A single tryptophan stands out in this binding site, at the end of a strand in a peptidase S24/S26A/S26B/S26C domain-containing protein from Actinomycetes. Our binder is a 77-residue minibinder. All structures and effects on binding described here come from a prediction model, with no laboratory test behind them.

Target: MRFFAARVSGPSMVPTLRSGDLILARRTTSARPGDVVVARFRSRPDLLVVKRVVRAEAGGWWLVSDNGLTSDDSRAYGVADVVGRVIARYWPSPRSVMRHKGTGVTEP

Starting design: QPHLARLLYRMRLYFPADGGVDEDKVIATLIRILREIAASPPAEREAAARRIARRNARRARGLGGRPVWEEVYNEIQ

Structure prediction before any mutation:
């Protein structure tokens, strides 16, 4: 079982994750709707992003930002490939990152 | 001054092979450690983190432990 850590940059996952947050992820290529994932959009292979899974699509995943004020997700970039599943934010305040938060309904 | 991601990389958790590694244990251990660090005054938190990481690594070394993670990404969007 492999894990990786990451630092979030930018506002797209507010309020779930904020810029500067440190997260722990399990390395995996699979996901379920509602998971928060680290991924790469196929149209932007040079970027790692963190987004929420809506559904499987075209052999990959359709992802959305939790921040309703942003659309720097599959709406702009299309299908993504999952690199890992976010399981916790551990800095600045530790919290589990909840899997079952659906698109458009987020409960802190 | 050290980036927090690099500090947490140095803190890496070690688990014995026969004890297994699961997500719940990793998360619970990490949250407990981070709450202990956050209890320190802000100016002392890096030093506290280093002390706690050394203690955790020392305890695990006798069990042949391996680090739980080997990669840290400085920035994801």

Each round edits the incumbent, the best design so far, and is judged against it. Residues belong to the binder unless marked as the target's.

## Round 1

We begin with p.Val26Ala + p.Val68Lys + p.Glu70Ser. Both valines pack against target Phe3, which Glu70 only grazes.

The variant is a poorer predicted binder, and the model cannot place it reliably. Shrinking one valine and charging the other probably strips nonpolar cover from the aromatic ring.

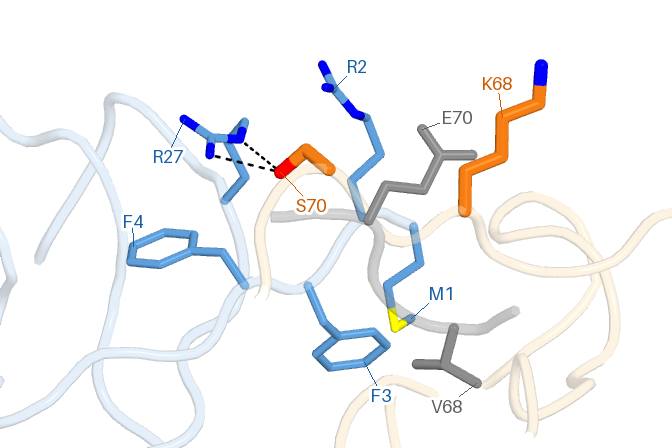
Edits p.Glu70Ser + p.Val68Lys near target Phe3 and Phe4, with old side chains gray, new ones orange and target residues blue. The close-ups each come from a single predicted structure, whose polar contacts are dashed; the text follows the consensus of the predictions, so the two can differ.

## Round 2

Next comes p.His3Lys + p.Ile27Val + p.Asn74Asp. His3 has no lasting contact, Ile27 rests on target Ile87 and Ala88, and Asn74 brushes target Arg7.

Predicted binding is essentially unchanged, so the incumbent stays. Val27 keeps only target Ile87, and Asp74 gains a backbone hydrogen bond to target Arg7. These differences may be minor, or may cancel.

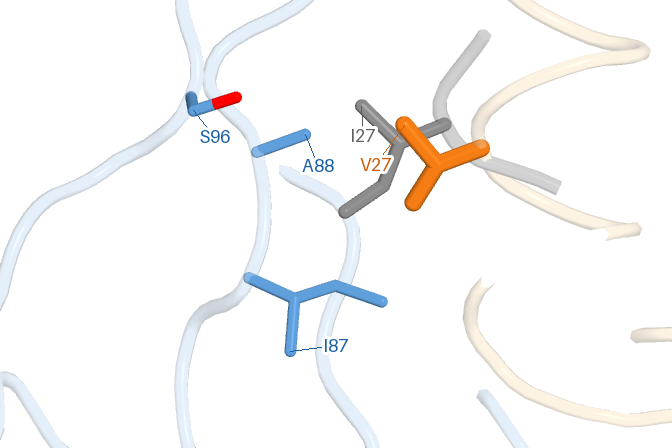
Edit p.Ile27Val beside target Ile87 and Ala88.

## Round 3

Consider p.Leu34Glu + p.Ile76Phe + p.Gln77Gly. Leu34 lies on target Tyr90 and Pro94. Ile76 nestles among target Ala6, Val8, Ile23, Leu48 and Val50, while Gln77 hydrogen-bonds through its backbone to target Ser12, Leu48 and Lys51.

The result is a poorer predicted binder with no dependable pose. Glutamate suits a nonpolar patch badly, phenylalanine may crowd the pocket, and glycine may loosen the tail.

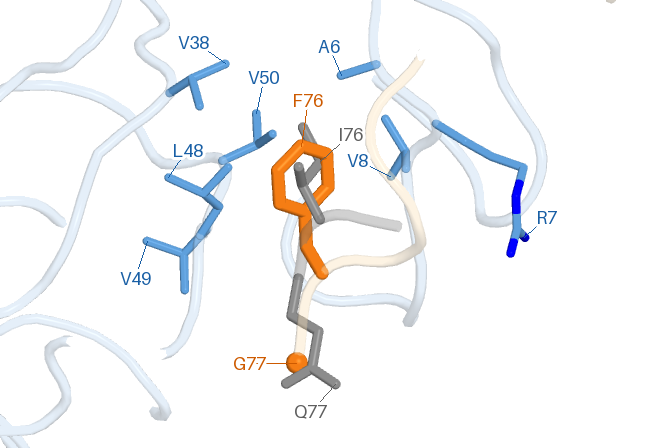
Edits p.Ile76Phe + p.Gln77Gly among target Val8, Leu48 and Val50.

## Round 4

Here we try p.Glu23Thr + p.Glu70Met + p.Tyr73Ala. Glu23 forms salt bridges with target Arg26 and Arg85, and Glu70 skims target Phe3. Tyr73 packs on target Phe4, Ala6 and Leu48 and hydrogen-bonds to target Arg27.

This too is a poorer predicted binder, its position uncertain. Losing both the charge pairing and a large ring plausibly hurts, leaving methionine's own effect unknown.

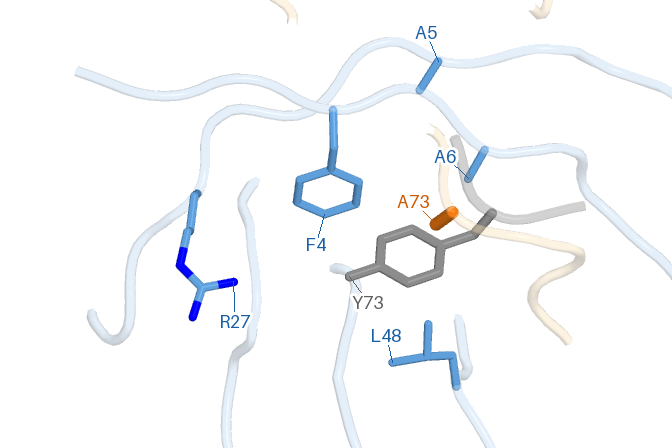
Edit p.Tyr73Ala near target Phe4, Ala6 and Leu48.

## Round 5

The edits are p.Ala5Gln + p.Leu8His + p.Glu75Trp. Ala5 just reaches target Leu22, Leu8 packs on target Leu22 and Tyr90, and Glu75 hydrogen-bonds to target Ser9.

A far poorer predicted binder emerges, without a trustworthy pose. Perhaps polar groups disturb a greasy patch while tryptophan misfits a polar one.

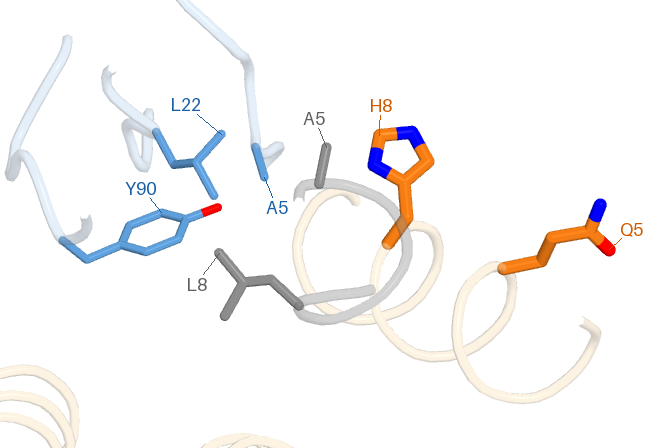
Edits p.Leu8His + p.Ala5Gln, laid onto the earlier pose, near target Leu22 and Tyr90.

## Round 6

Now take p.Val21Ala + p.Arg45Trp + p.Glu75Asp. Val21 grazes target Met1 and Phe3, Arg45 grazes target Trp91, and Glu75 meets target Ser9.

The variant is neither a better nor a poorer predicted binder. Ala21's backbone hydrogen-bonds to target Arg26, Trp45 stays peripheral, and Asp75 forms a salt bridge with target Arg7. A shorter acid seems acceptable there.

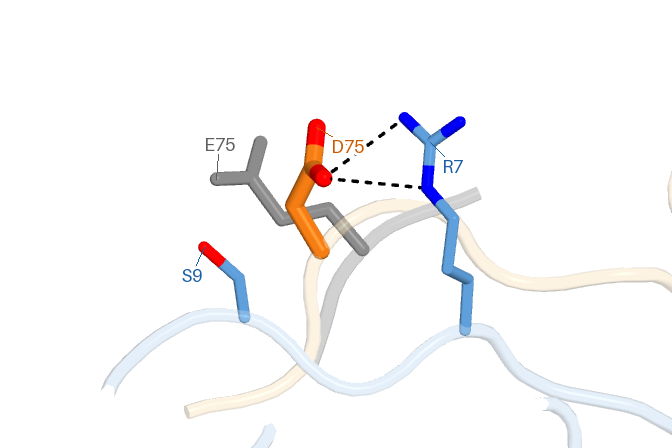
Edit p.Glu75Asp beside target Arg7 and Ser9.

## Round 7

We turn to p.Ala48Leu + p.Glu70Leu + p.Asn74Glu. Ala48 has no regular target contact, while Glu70 and Asn74 lightly touch target Phe3 and Arg7, respectively.

This is a far better predicted binder, and it becomes the incumbent. Leu70 packs against target Met1, Phe3, Phe4 and Ala5, Glu74 makes a backbone hydrogen bond to target Arg7, and Leu48 stays off the interface.

Replacing a charge with leucine against a nonpolar strand is the likeliest explanation, since a similar bond at 74 brought no net gain in round 2. Methionine at 70 accompanied a loss, but alongside two drastic edits. No variant isolates leucine's contribution.

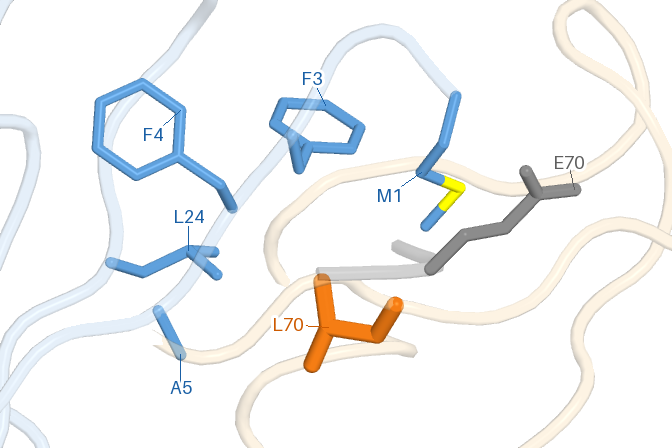
Edit p.Glu70Leu against target Met1, Phe3, Phe4 and Ala5.

## Round 8

The new incumbent receives p.Ile27Asp + p.Glu71Asp + p.Ile76Thr. Ile27 now packs on target Leu24, Glu71 pairs with target Arg27, and Ile76 contacts target Ala6, Leu48 and Val50.

The outcome is a far poorer predicted binder. The pose shifts, with Asp27 bridging to target Arg26 and Arg85, and Asp71 to target Arg2 and Arg27. Thr76 keeps its backbone bonds but loses target Ala6 and Val50. Extra salt bridges apparently cannot repay lost nonpolar packing.

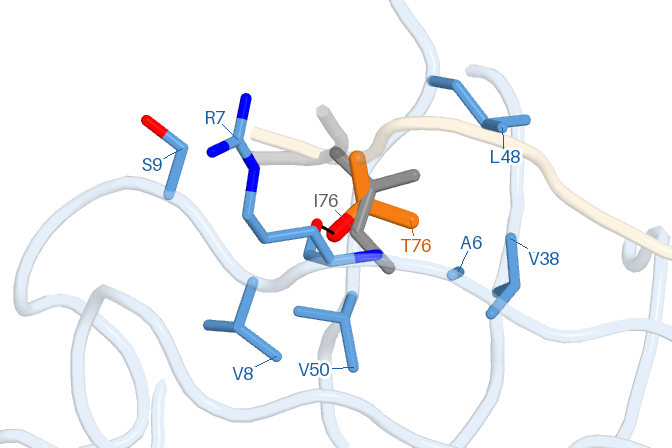
Edit p.Ile76Thr among target Ala6, Val38, Leu48 and Val50.

## Round 9

Next is p.Ile27Val + p.Leu34Lys + p.Ile76Ala. Ile27 touches target Leu24, Leu34 lies on target Tyr90 and Trp91, and Ile76 occupies its pocket.

The model finds a far poorer predicted binder and no settled pose. Valine at 27 was tolerated earlier, so suspicion falls on the charge at 34 and the underfilled pocket.

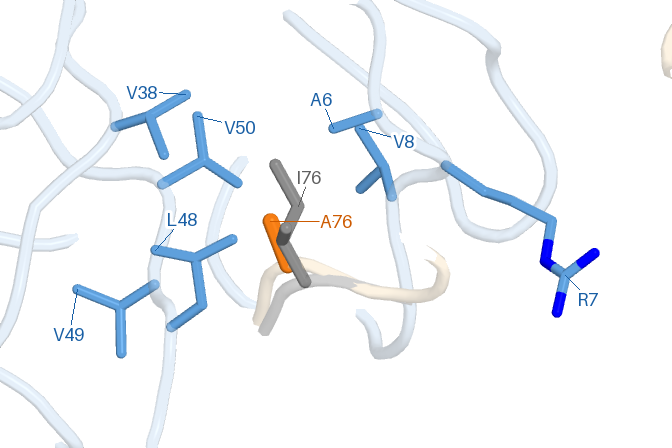
Edit p.Ile76Ala near target Ala6, Leu48 and Val50.

## Round 10

In p.His3Arg + p.Met11Leu + p.Ile37Leu, only His3 starts out touching the target, faintly, at its Arg7.

The design is a far poorer predicted binder. None of the new side chains holds a target contact, and Ala5 leaves target Arg7. The contacts do not explain so large a drop.

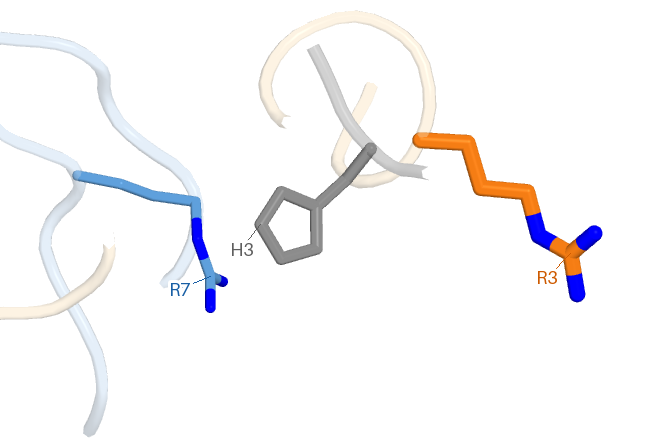
Edit p.His3Arg near target Arg7.

## Round 11

We apply p.Ile31Val + p.Leu34Phe + p.Gln77Arg. Ile31 packs on target Tyr90 and Pro94, Leu34 on target Tyr90 and Trp91, and Gln77 on target Leu47.

Again we get a far poorer predicted binder. Val31 loses target Tyr90, and Phe34 trades target Trp91 for Pro94. Arg77 retains the backbone bonds but approaches target Arg44. Altered helix fit and charge repulsion could both contribute.

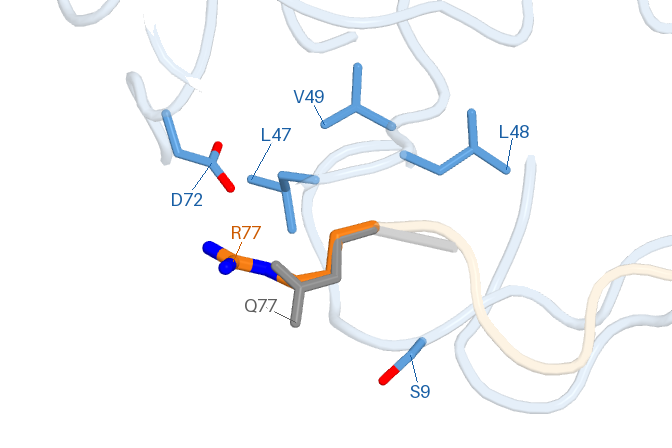
Edit p.Gln77Arg near target Leu47 and Leu48.

## Round 12

This round brings p.Tyr14Arg + p.Arg51Glu + p.Gly65Thr. None of the old residues contacts the target consistently.

The variant is a better predicted binder and takes over as incumbent. The new residues also stay off the interface, yet the pose shifts: Val21, Glu23 and Val26 gain target Met1, while Leu4 leaves target Trp91. The effect is presumably indirect, perhaps because threonine favors a strand more than glycine does.

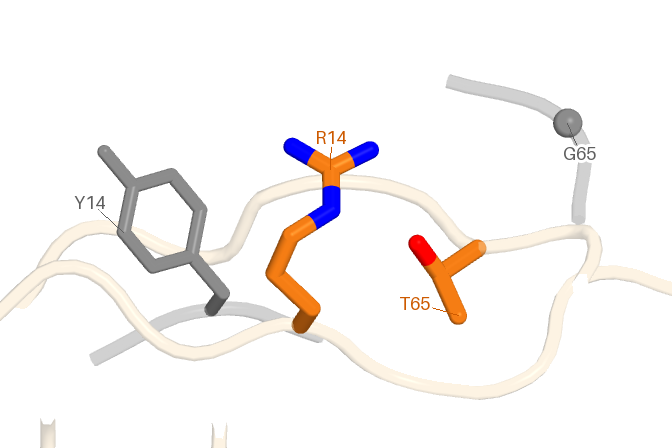
Edits p.Tyr14Arg + p.Gly65Thr, with the old binder laid onto the new pose and no target residue close enough to draw.

## Round 13

Consider p.Met11Leu + p.Pro67Thr + p.Trp69Tyr. Met11 is off the interface, and Pro67 brushes target Met1. Trp69 packs on target Arg2 and pairs its backbone with target Met1 and Phe3.

Predicted binding holds level, and the edits are dropped. Thr67 and Tyr69 repeat the old contacts, suggesting that either ring serves at 69, where the hydrogen bonds belong to the backbone.

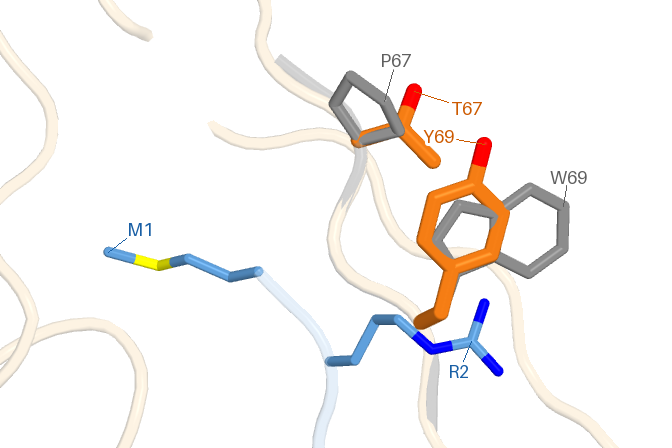
Edits p.Trp69Tyr + p.Pro67Thr beside target Met1 and Arg2.

## Round 14

The edits are p.Val21Gln + p.Tyr73Ile + p.Glu74Arg. Val21 packs on target Met1, Tyr73 on target Phe4, and Glu74 grazes target Arg7.

As a predicted binder, the variant roughly ties the incumbent, which stays. Gln21 loses contact, and Arg74 remains marginal. Ile73 packs on target Ala6 and preserves the backbone bond to target Ala5, so nonpolar bulk may suffice without a ring.

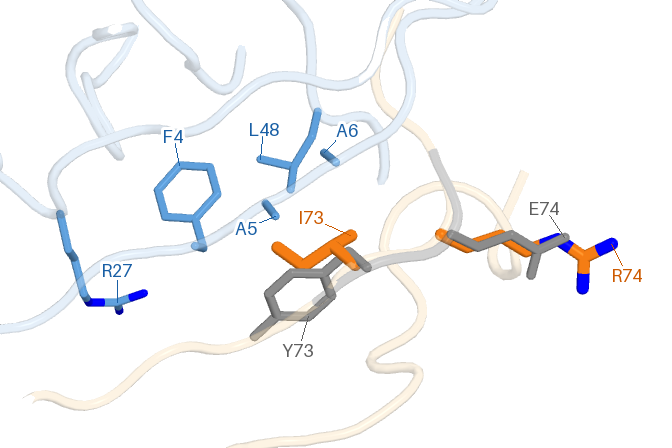
Edits p.Tyr73Ile + p.Glu74Arg near target Phe4, Ala5 and Ala6.

## Round 15

Now comes p.Leu34Val + p.Ala38Val + p.Ala39Leu. Leu34 touches target Ala5 and Tyr90, and both alanines lie against target Trp91.

These edits yield a far poorer predicted binder. Val34 keeps only target Tyr90, Val38 still meets target Trp91, and Leu39 loses it. Arg35 also lets go of target Tyr90. Probably the helix sits less snugly with less reach at 34 and more bulk by the tryptophan.

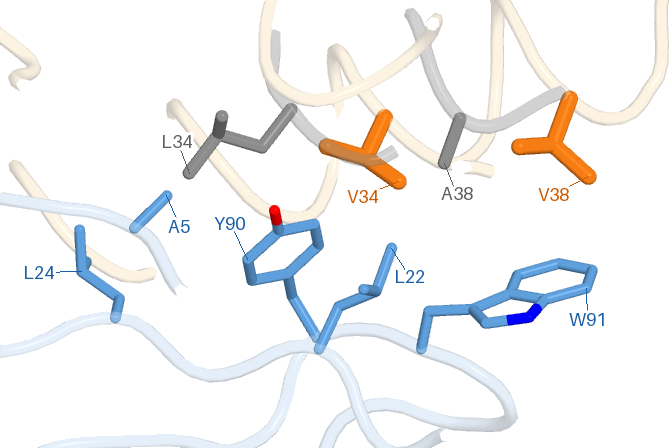
Edits p.Leu34Val + p.Ala38Val near target Ala5, Tyr90 and Trp91.

## Round 16

We try p.Ala38Lys + p.Val68Ala + p.Glu75Lys. Ala38 touches target Trp91, Val68 packs on target Met1 and Phe3, and Glu75 forms a salt bridge with target Arg7.

A far poorer predicted binder results. In a shifted pose, Lys38 hydrogen-bonds to the backbone of target Pro92, but Ala68 scarcely reaches the target and Lys75 loses the salt bridge. Those losses likely outweigh the new bond.

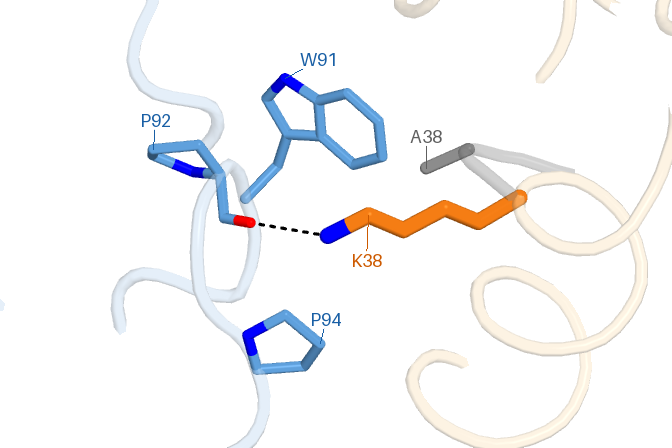
Edit p.Ala38Lys near target Trp91 and Pro92, with the old binder laid onto the new pose.

## What the predictions favor

The overall best is the round 12 design, carrying p.Tyr14Arg + p.Ala48Leu + p.Arg51Glu + p.Gly65Thr + p.Glu70Leu + p.Asn74Glu. It is a far better predicted binder than the start, with a confidently modelled interface.

Final design: QPHLARLLYRMRLRFPADGGVDEDKVIATLIRILREIAASPPAEREALAREIARRNARRARGLGTRPVWLEVYEEIQ

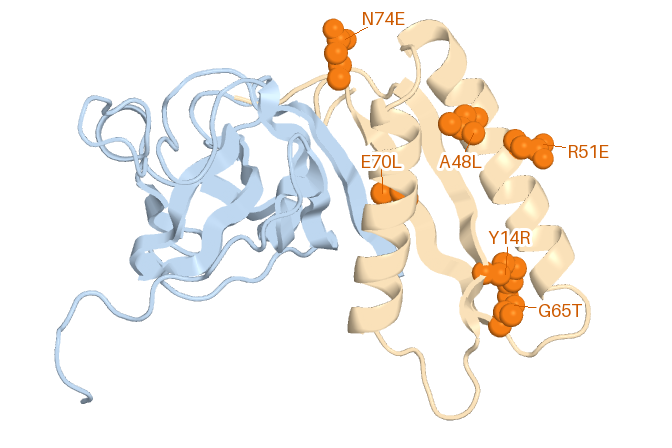
The final complex, target pale blue and binder pale orange, with side chains that differ from the start as orange spheres.

Because edits came in groups, these preferences are inferences. The predictions favor a binder strand and tail that pair, backbone to backbone, with the target from Met1 to Ser9. Nonpolar Val26, Val68 and Leu70 cover target Phe3, while 69 accepts tryptophan or tyrosine and 73 tyrosine or isoleucine. Ile76 fills the pocket at target Leu48 and Val50, and every larger, smaller or polar replacement accompanied a loss.

Along the helix, the models prefer Ile31 and Leu34 on target Tyr90, with Arg35 bonding to its backbone and small alanines at 38 and 39 against target Trp91. Acids suit the rim, where 23, 71 and 75 meet target Arg26, Arg27 and Arg7.

The predictions discourage charge on the nonpolar patches, extra bulk beside target Trp91, positive charge at 75 or 77, and trading close packing for more salt bridges.